# Shaping a Minibinder Against a MAP Kinase

Let's begin with a cysteine. It lies on a strand of our target, a mitogen-activated protein kinase, at a site that also offers tyrosines, a leucine and several acidic side chains. An 80-residue minibinder lays its second helix across this surface, with its third helix alongside. All the structures and binding effects I describe are computed predictions, not measurements.

Here is the target: MAGMDDKMTSFLVGSSYKPLDVIGEGAYGVVCSAIHLATQRKVAIKRITPFDHSMFCLRTLREIKLLRHFNHENIIAILDILRPPSLAEFREVYLVQELMETDLHRVIRTQELSDDHCQYFIYQTLRALKALHSADVLHRDLKPSNLLLNANCDLKLCDFGLARSARPPPNVDDSSTFMTEYVATRWYRAPEVMLTFKEYTRAIDVWSVGCVLAEMLSGKPLFPGRDYHHQLSIILDILGTPSIDDFYAISSARSREYIRALPFRKKKNFATLFPKANPLAIDLLEKLLTFSPKRRIEVEEALRHPYLAPYHDPGDEPTAEPLDPSFFDFDNGEQMRKEELKVLIYHEITRPVENELGSSA

And here is the starting binder: MKMLREAEEMIELLKRTIAEVEATYPLDDPRTKRILFKLRRALRIWKFRRFMLKYLIRKGEAGDPPYLRFLKSVREYDRQ

The two are predicted to dock like this:
């Protein structure tokens, strides 16, 4: 209680907002509901104190740059970023975002979803991914708790702290950084991520959509691995031992030896795993959860799938502006000090923004 | 309750509008097909809004802290 009150009283949001309640807490941040005084709209304000650790600075800079780049109905919007008085006085970041009432994880746990719900939620998820992938951005942590829902049943993708360019950086061999990224949410990770650490494609996000769809259809996670090796084992229990072509397409000889050592597994029929599901949902699920990233369905084709026909509208599924080639230059990992990253965050926050933010709306 | 009643009213309006378009215009006309697609899509979306409002009201009545603030907002809107 005292810690919550102290965090509330230290919420320095200026004269444009009235803080209401603390609604969330994390390792380096606090989330407060607030009222934007000019419009009387309720918002969420995240106070982030990342400057003591370079990893927190990197996640913060990714989040800010990516959310400011995208303007999409299915991607959480930054409505405002509070300007610090100066670099010397810059101690914390205040991000103003839409206040979202729930998320898909909570909805799955508390509601039986109809087939129509599954269609609509997967459609909106794919619509968001179309925009991300059109800008060569991978989300890399897509899961039900990162699919926020508001009272209008709008679905919005959030948490871009693990997002990356579709082109992998040259230093992907850093095992400590790599392990941190994989520990976040193993249940939704594609098999190629576990088998070859150097192959990052749009297909990893598509796999995660398949896991989300399966979870909505059954009410429980499809691949709830206990650890790294168990995760791959339970994926193969369903998909079966890879075909000869898929096996030799694995670029890592070490990963091929690991697969060869496993007992043979026959592919299970998704229709028997989800006996009450719409056959079209099963067909889409099989295409999303294809072992080979090269043969896995892509987002634009998934949007055209008959399962989504009630919602698919080609004229209303926008792409995003391409990223500048230098957009991720800050993200080389171990080469930037936290003090340098603080300067980059400061410049991003104070950079002039084309105005669709809450301060002008 | 007012937001929920507005969603119910919109659902009924869309049902009537769809029925009128189906009865009035040739169903094989591409313009009719586009209009019906948009109306049916809107009807489905308003049904999901109704579902979400019911879900959030139930959670607010159960005393969950995030949904208490939503429930107060619905009650304040209904008094307007």
């Amino acid at each position: 209680m005292a810690g919550m009150d102290d965090k509330m009283t230290s919420f320095l949001v200026g004269s444009s907002y009235k803080p209401l309640d603390v609604i969330g807490e994390g390792a380096y941040g606090v989330v407060c509901s607030a009222i934007h005084l000019a419009t009387q709209r309720k918002v969420a304000i995240k106070r982030i104190t990342p400057f003591d650790h370079s990893m927190f600075c990197l996640r913060t800079l990714r989040e800010i740059k990516l959310l400011r780049h995208f303007n999409h109905e299915n991607i959480i919007a930054i409505l405002d970023i509070l300007r610090p008085p100066s670099l010397a006085e810059f101690r914390e970041v205040y991000l103003v975002q839409e206040l979202m009432e729930t998320d898909l994880h909570r909805v799955i746990r508390t509601q039986e979803l109809s087939d129509d719900h599954c269609q609509y939620f997967i459609y909106q998820t794919l619509r968001a991914l179309k925009a991300l992938h059109s800008a060569d951005v991978l989300h890399r942590d897509l899961k039900p708790s990162n699919l926020l829902l508001n009272a209008n049943c709008d679905l919005k993708l959030c948490d871009f702290g693990l997002a990356r360019s579709a082109r992998p950086p040259p230093n992907v061999d850093d095992s400590s950084t790599f392990m941190t990224e994989y520990v976040a949410t193993r249940w939704y990770r594609a098999p190629e991520v576990m088998l070859t650490f150097k192959e990052y494609t749009r297909a990893i996000d598509v796999w995660s959509v398949g896991c989300v769809l399966a979870e909505m259809l059954s009410g429980k996670p499809l691949f709830p691995g206990r650890d790294y090796h168990h995760q791959l084992s339970i994926i193969l229990d369903i998909l079966g031992t890879p075909s000869i072509d898929d096996f030799y397409a694995i670029s890592s000889a070490r990963s091929r030896e690991y697969i060869r050592a496993l007992p043979f597994r026959k592919k299970k029929n998704f229709a028997t795993l989800f006996p009450k599901a719409n056959p079209l949902a099963i067909d889409l699920l099989e295409k999303l959860l294809t072992f080979s990233p090269k043969r896995r369905i892509e987002v634009e084709e998934a949007l055209r799938h008959p399962y989504l026909a009630p919602y698919h509208d080609p004229g209303d599924e926008p792409t995003a502006e391409p990223l500048d080639p230098s957009f991720f230059d800050f993200d080389n990992g171990e080469q930037m000090r936290k003090e340098e990253l603080k300067v980059l965050i400061y410049h991003e926050i104070t950079r002039p923004v084309e105005n669709e933010l809450g301060s002008s709306a | 309750m007012k937001m929920l009643r507005e969603a119910e009213e919109m659902i009924e309006l869309l049902k009537r509008t769809i029925a009128e378009v189906e009865a009035t215009y040739p169903l094989d006309d591409p313009r009719t097909k586009r209009i019906l697609f948009k109306l049916r899509r809107a009807l489905r979306i308003w049904k999901f809004r109704r579902f979400m409002l019911k879900y959030l009201i139930r959670k607010g009545e159960a005393g969950d802290p995030p949904y208490l603030r939503f429930l107060k907002s619905v009650r304040e809107y209904d008094r307007q």

Our cysteine is the target's Cys153. Each candidate makes one edit to the binder, and we compare it with the best design so far.

## Tyr67Arg

We start on the binder's third helix, where Tyr67 hydrogen-bonds to the target's Thr102. The predicted outcome of Tyr67Arg is a large loss of engagement. No reliable pose emerges, so I have no new contacts to show you. Perhaps a flexible, charged arginine cannot replace a hydroxyl held in place by a ring. We keep the tyrosine.

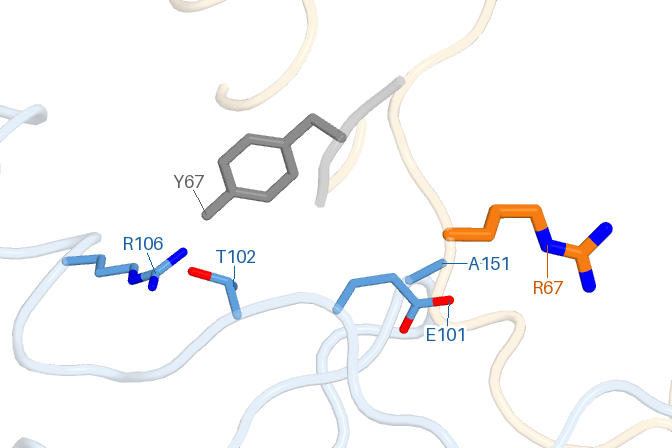
Tyr67Arg near the target's Thr102 and Arg106, with the variant laid onto the earlier pose, the old side chain gray, the new one orange and target residues blue. The close-ups each come from a single predicted structure, whose polar contacts are dashed; a bond that most other predictions lack is treated as absent in the text.

## Met52Gly

On the second helix, the binder's Met52 rests against the target's Leu149, Ala151 and Cys153. Here's what Met52Gly is predicted to do: it lowers affinity. Glycine only grazes Ala151 and Cys153, and the binder takes a different pose. We have probably uncovered a hydrophobic patch, and glycine tends to weaken helices too. Methionine stays.

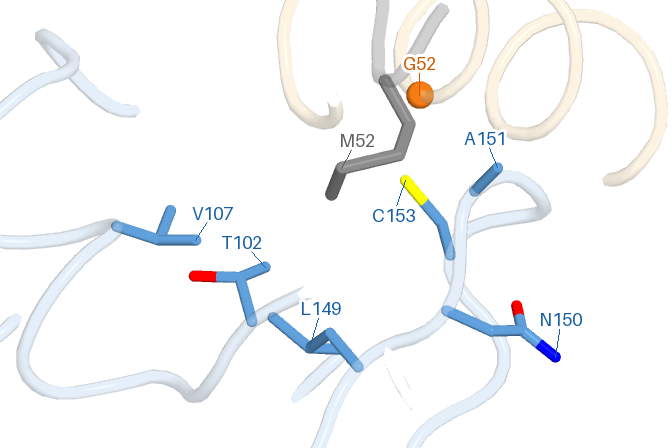
Met52Gly beside the target's Leu149, Ala151 and Cys153.

## Phe37Tyr

The binder's Phe37 leans on Pro310 and Asp313 in a target loop. With Phe37Tyr, the predicted affinity falls sharply. The pose shifts, and the tyrosine merely brushes Tyr311, His312 and Asp313. We have added only a hydroxyl, so I suspect there is no room or partner for it where the ring sat. We leave this edit behind.

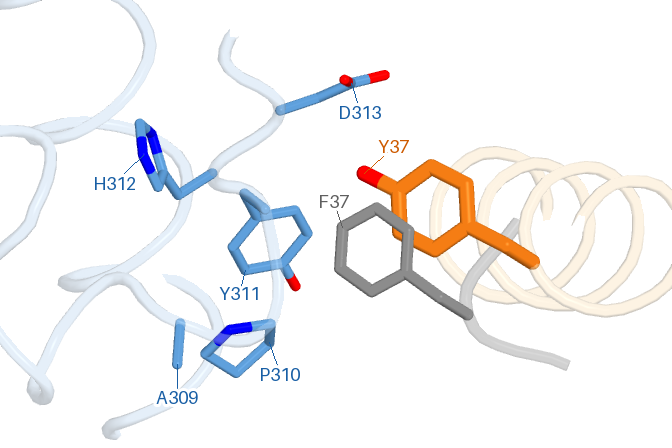
Phe37Tyr and the target loop from Ala309 to Asp313.

## Met52Phe

Back to the binder's Met52, over the target's Leu149, Ala151 and Cys153. Met52Phe probably improves binding, according to the prediction. The ring keeps Leu149 and Cys153 and trades Ala151 for Thr102. Elsewhere, the binder's Arg41 gains a hydrogen bond to Tyr123 and Ile45 reaches Tyr311, while Phe48 exchanges Asp116 and Tyr311 for Phe121.

Put this beside the glycine result, and the patch seems to favor nonpolar bulk. We carry Phe52 forward.

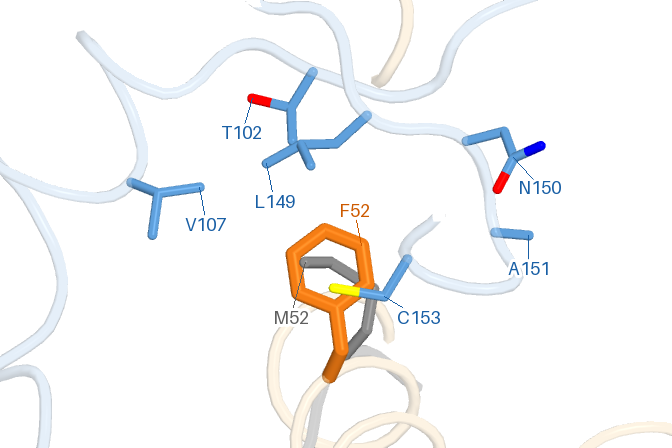
Met52Phe among the target's Thr102, Val107, Leu149 and Cys153.

## Tyr77Asp

Now take the binder's Tyr77, on the third helix, which has no consistent contact with the target. The Tyr77Asp variant's predicted affinity stays about level with the best design so far. The pose shifts, and the aspartate just skims the target's Thr185. Presumably neither side chain contributes much out here, and we keep Tyr77.

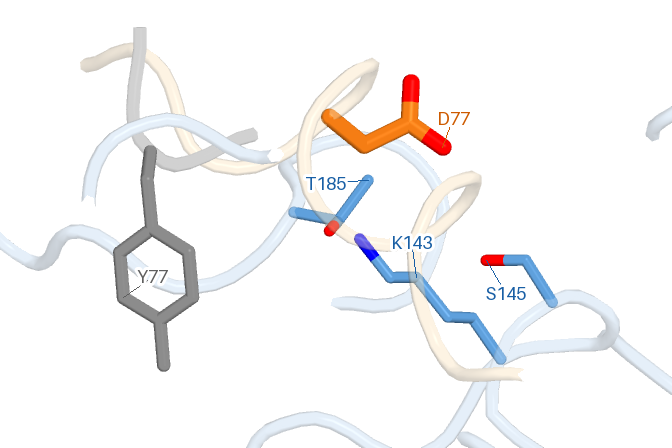
Tyr77Asp near the target's Lys143, Ser145 and Thr185, with the old binder laid onto the new pose.

## Pro66Arg

On the same helix, the binder's Pro66 makes only glancing contact with the target's Glu101. So, Pro66Arg versus the best design so far: the variant is predicted to bind tighter.

That may surprise you, because the arginine lies against the target's Arg106, positive beside positive. But the pose also shifts. The binder's Phe52 reaches Val107, Tyr67 regains its hydrogen bond to Thr102, and Phe70 settles back on Glu101, although Arg41 loses its salt bridge to Asp316. Removing the rigid proline may let the helix seat better. We carry Arg66 forward with Phe52.

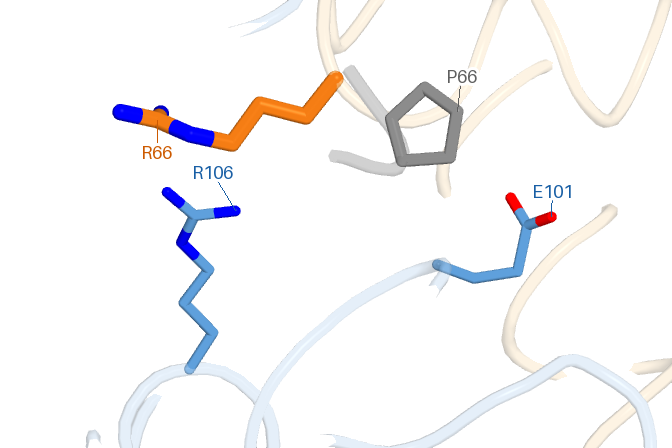
Pro66Arg with the target's Glu101 and Arg106.

## Arg66Phe

Next, Arg66Phe replaces the binder arginine that lies against the target's Arg106. The predicted outcome for engagement is essentially no change. The ring sits on Arg106 and Thr102. Removing the like-charge pairing brings no evident benefit, which suggests that charge matters little here. Arg66 remains.

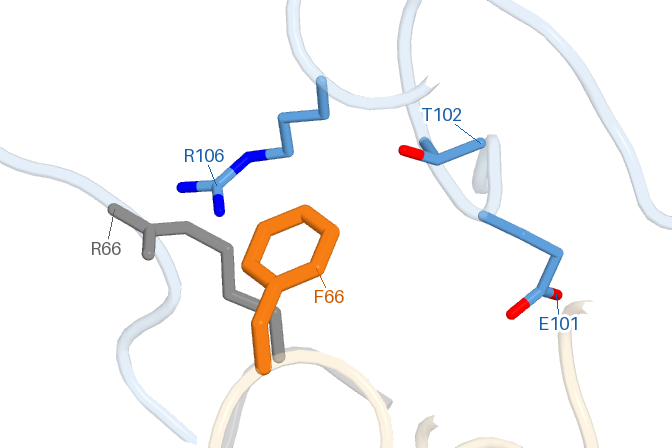
Arg66Phe near the target's Glu101, Thr102 and Arg106.

## Phe70Ser

A turn along the helix, the binder's Phe70 covers the target's Glu101 and Ala151. What does Phe70Ser do? It lowers the predicted affinity. Serine hydrogen-bonds to Glu101, the binder's Ser73 bonds to Lys42, and Arg41 recovers its salt bridge, while Phe52 trades Val107 for Ala151. Exposed polar bonds compete with water, so they probably cannot repay the surface the ring buried. We keep Phe70.

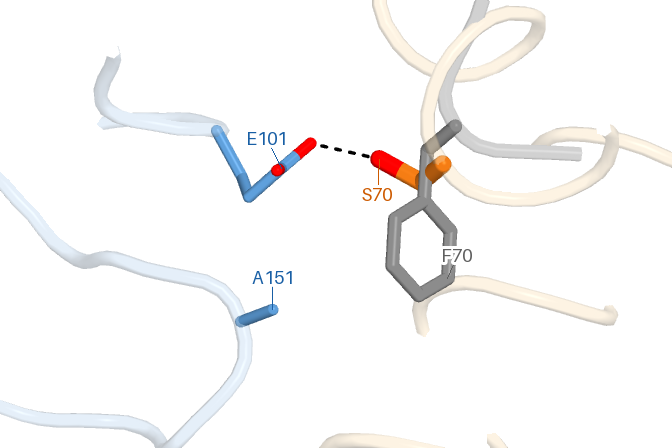
Phe70Ser facing the target's Glu101 and Ala151.

## Arg44Ile

On the second helix, the binder's Arg44 now forms a salt bridge with the target's Asp116 and lies along Pro310 and Tyr311. With Arg44Ile, the modelled affinity drops steeply.

In a shifted pose, isoleucine touches Asp116, Tyr120, Cys153 and Tyr311, and its backbone hydrogen-bonds to His117. Other new contacts form too, but the binder's Phe37 and Lys38 let go of Asp313, and Arg41 loses its bond to the Tyr311 backbone. My reading is that arginine's reach and charge help hold the helix in register. It stays.

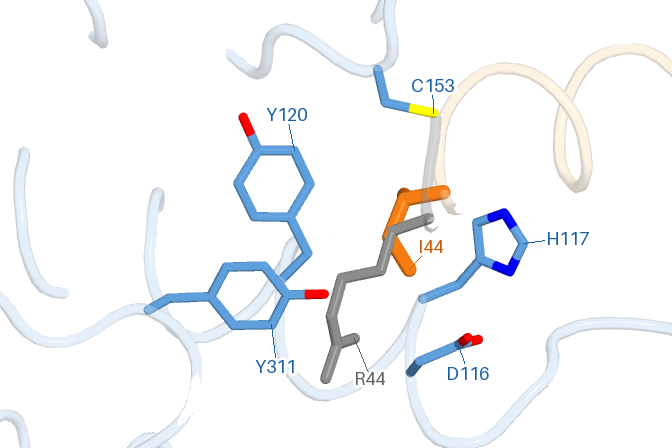
Arg44Ile among the target's Asp116, His117, Tyr120, Cys153 and Tyr311, with the old binder laid onto the new pose.

## Arg66Ser

Arg66Ser puts a small side chain where the binder's arginine meets the target's Arg106. In the prediction, it makes no real difference to binding. Serine hydrogen-bonds to Arg106. So arginine, phenylalanine and serine fare alike, and all reach that target residue. The earlier gain may come from losing proline, or from making some contact with Arg106, and we can't separate the two. We stay with Arg66.

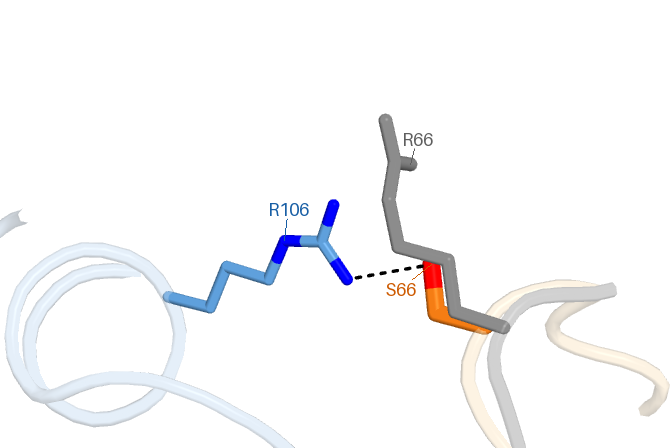
Arg66Ser next to the target's Arg106.

## Phe51Met

The binder's Phe51, on the second helix, spans the target's Gln111 and His117. The Phe51Met variant's predicted affinity sinks far below the best design so far. Methionine holds only His117. The binder's Phe48 also slips from Phe121 and Cys153 toward Asp116, and gains at Arg41 and Phe52 apparently don't compensate. A flat, rigid ring may both bridge this spot and brace its neighbor. We retain Phe51.

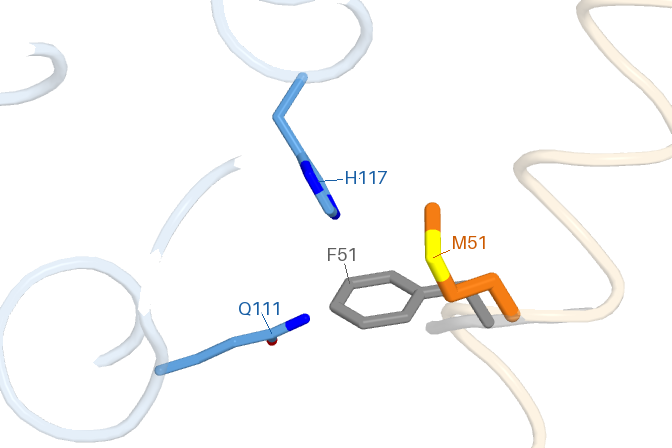
Phe51Met against the target's Gln111 and His117.

## Tyr55Gly

The binder's Tyr55 sits against the target's Val107, Thr110 and Gln111, and hydrogen-bonds to Thr110. So, Tyr55Gly versus the best design so far: the variant is expected to bind much more weakly. Glycine hardly reaches Gln111. The binder's Phe51 loses Gln111 and Leu56 loses Glu101, though Ser73 bonds to Lys42. We have removed ring and hydroxyl together and probably loosened the helix, so I can't say which matters most. Tyr55 stays.

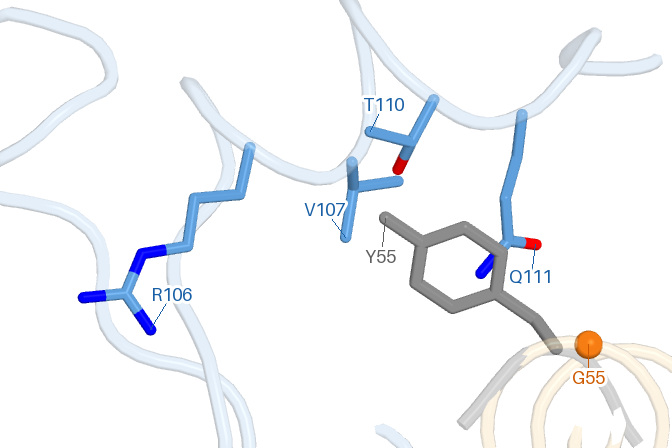
Tyr55Gly with the target's Arg106, Val107, Thr110 and Gln111.

## Arg41Tyr

The binder's Arg41 lies along the target's Tyr311 and hydrogen-bonds to its backbone. The computed outcome of Arg41Tyr is a loss of engagement. Tyrosine still touches Tyr311, but the hydrogen bond is gone. The binder's Arg34 takes over from Lys38 at Asp313, Phe48 rearranges, and Arg49 loses its bond to the Asn152 backbone. Packing alone seems insufficient here, so we keep arginine.

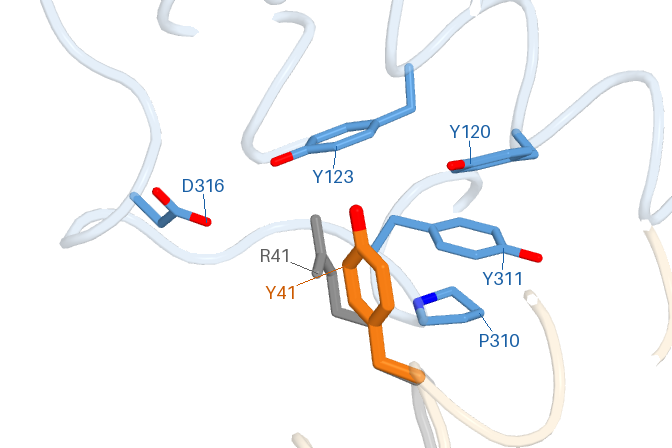
Arg41Tyr near the target's Tyr120, Tyr123, Tyr311 and Asp316.

## Phe48Asp

The binder's Phe48 nestles among the target's His117, Tyr120, Phe121 and Cys153. Here's what Phe48Asp does in the prediction: it lowers affinity greatly. Aspartate keeps His117 and Tyr120 and hydrogen-bonds to Tyr311, but gives up Phe121 and Cys153. The binder's Arg41 regains Asp316, while Phe37 leaves Pro310. Burying a charge in a largely nonpolar pocket likely costs more than the new bonds return. Phe48 stays.

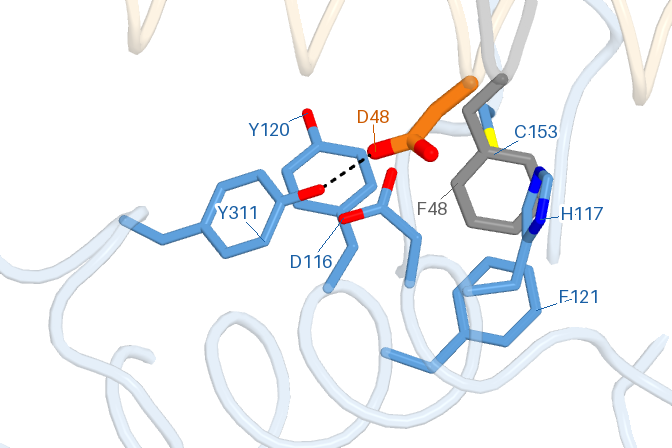
Phe48Asp among the target's His117, Tyr120, Phe121, Cys153 and Tyr311.

## What this target wants

The best design overall carries Met52Phe and Pro66Arg. It is predicted to bind far better than the start, with a confidently modelled interface.

Here is its sequence: MKMLREAEEMIELLKRTIAEVEATYPLDDPRTKRILFKLRRALRIWKFRRFFLKYLIRKGEAGDPRYLRFLKSVREYDRQ

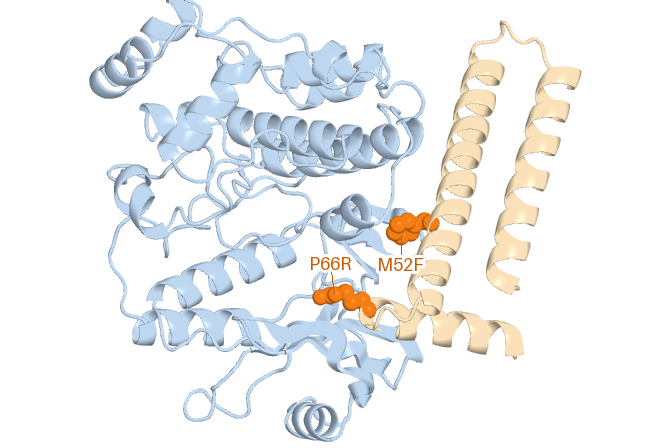
The whole final complex, with the target pale blue, the binder pale orange and the side chains that differ from the start as orange spheres.

The predictions favor an aromatic core on the binder's second helix. Phe48 and Phe52 share the target's Cys153, Phe51 spans Gln111 and His117, and Tyr55 covers Val107 and bonds to Thr110. Toward the target's Tyr311 loop, they favor phenylalanine at binder position 37 and arginines at 41 and 44, which reach the Tyr311 backbone and Asp116.

On the third helix, they favor Tyr67 against the target's Thr102 and Phe70 over Glu101 and Ala151. Binder position 66 accepts each of the three replacements for proline, and position 77 seems to matter little.

And what should you avoid? The predictions disfavor shrinking the interface rings, burying a charge at 48, adding a hydroxyl at 37, putting arginine at 67, or swapping the arginines at 41 and 44 for the uncharged residues we saw. A new hydrogen bond, on this evidence, is a poor trade for a well-seated ring.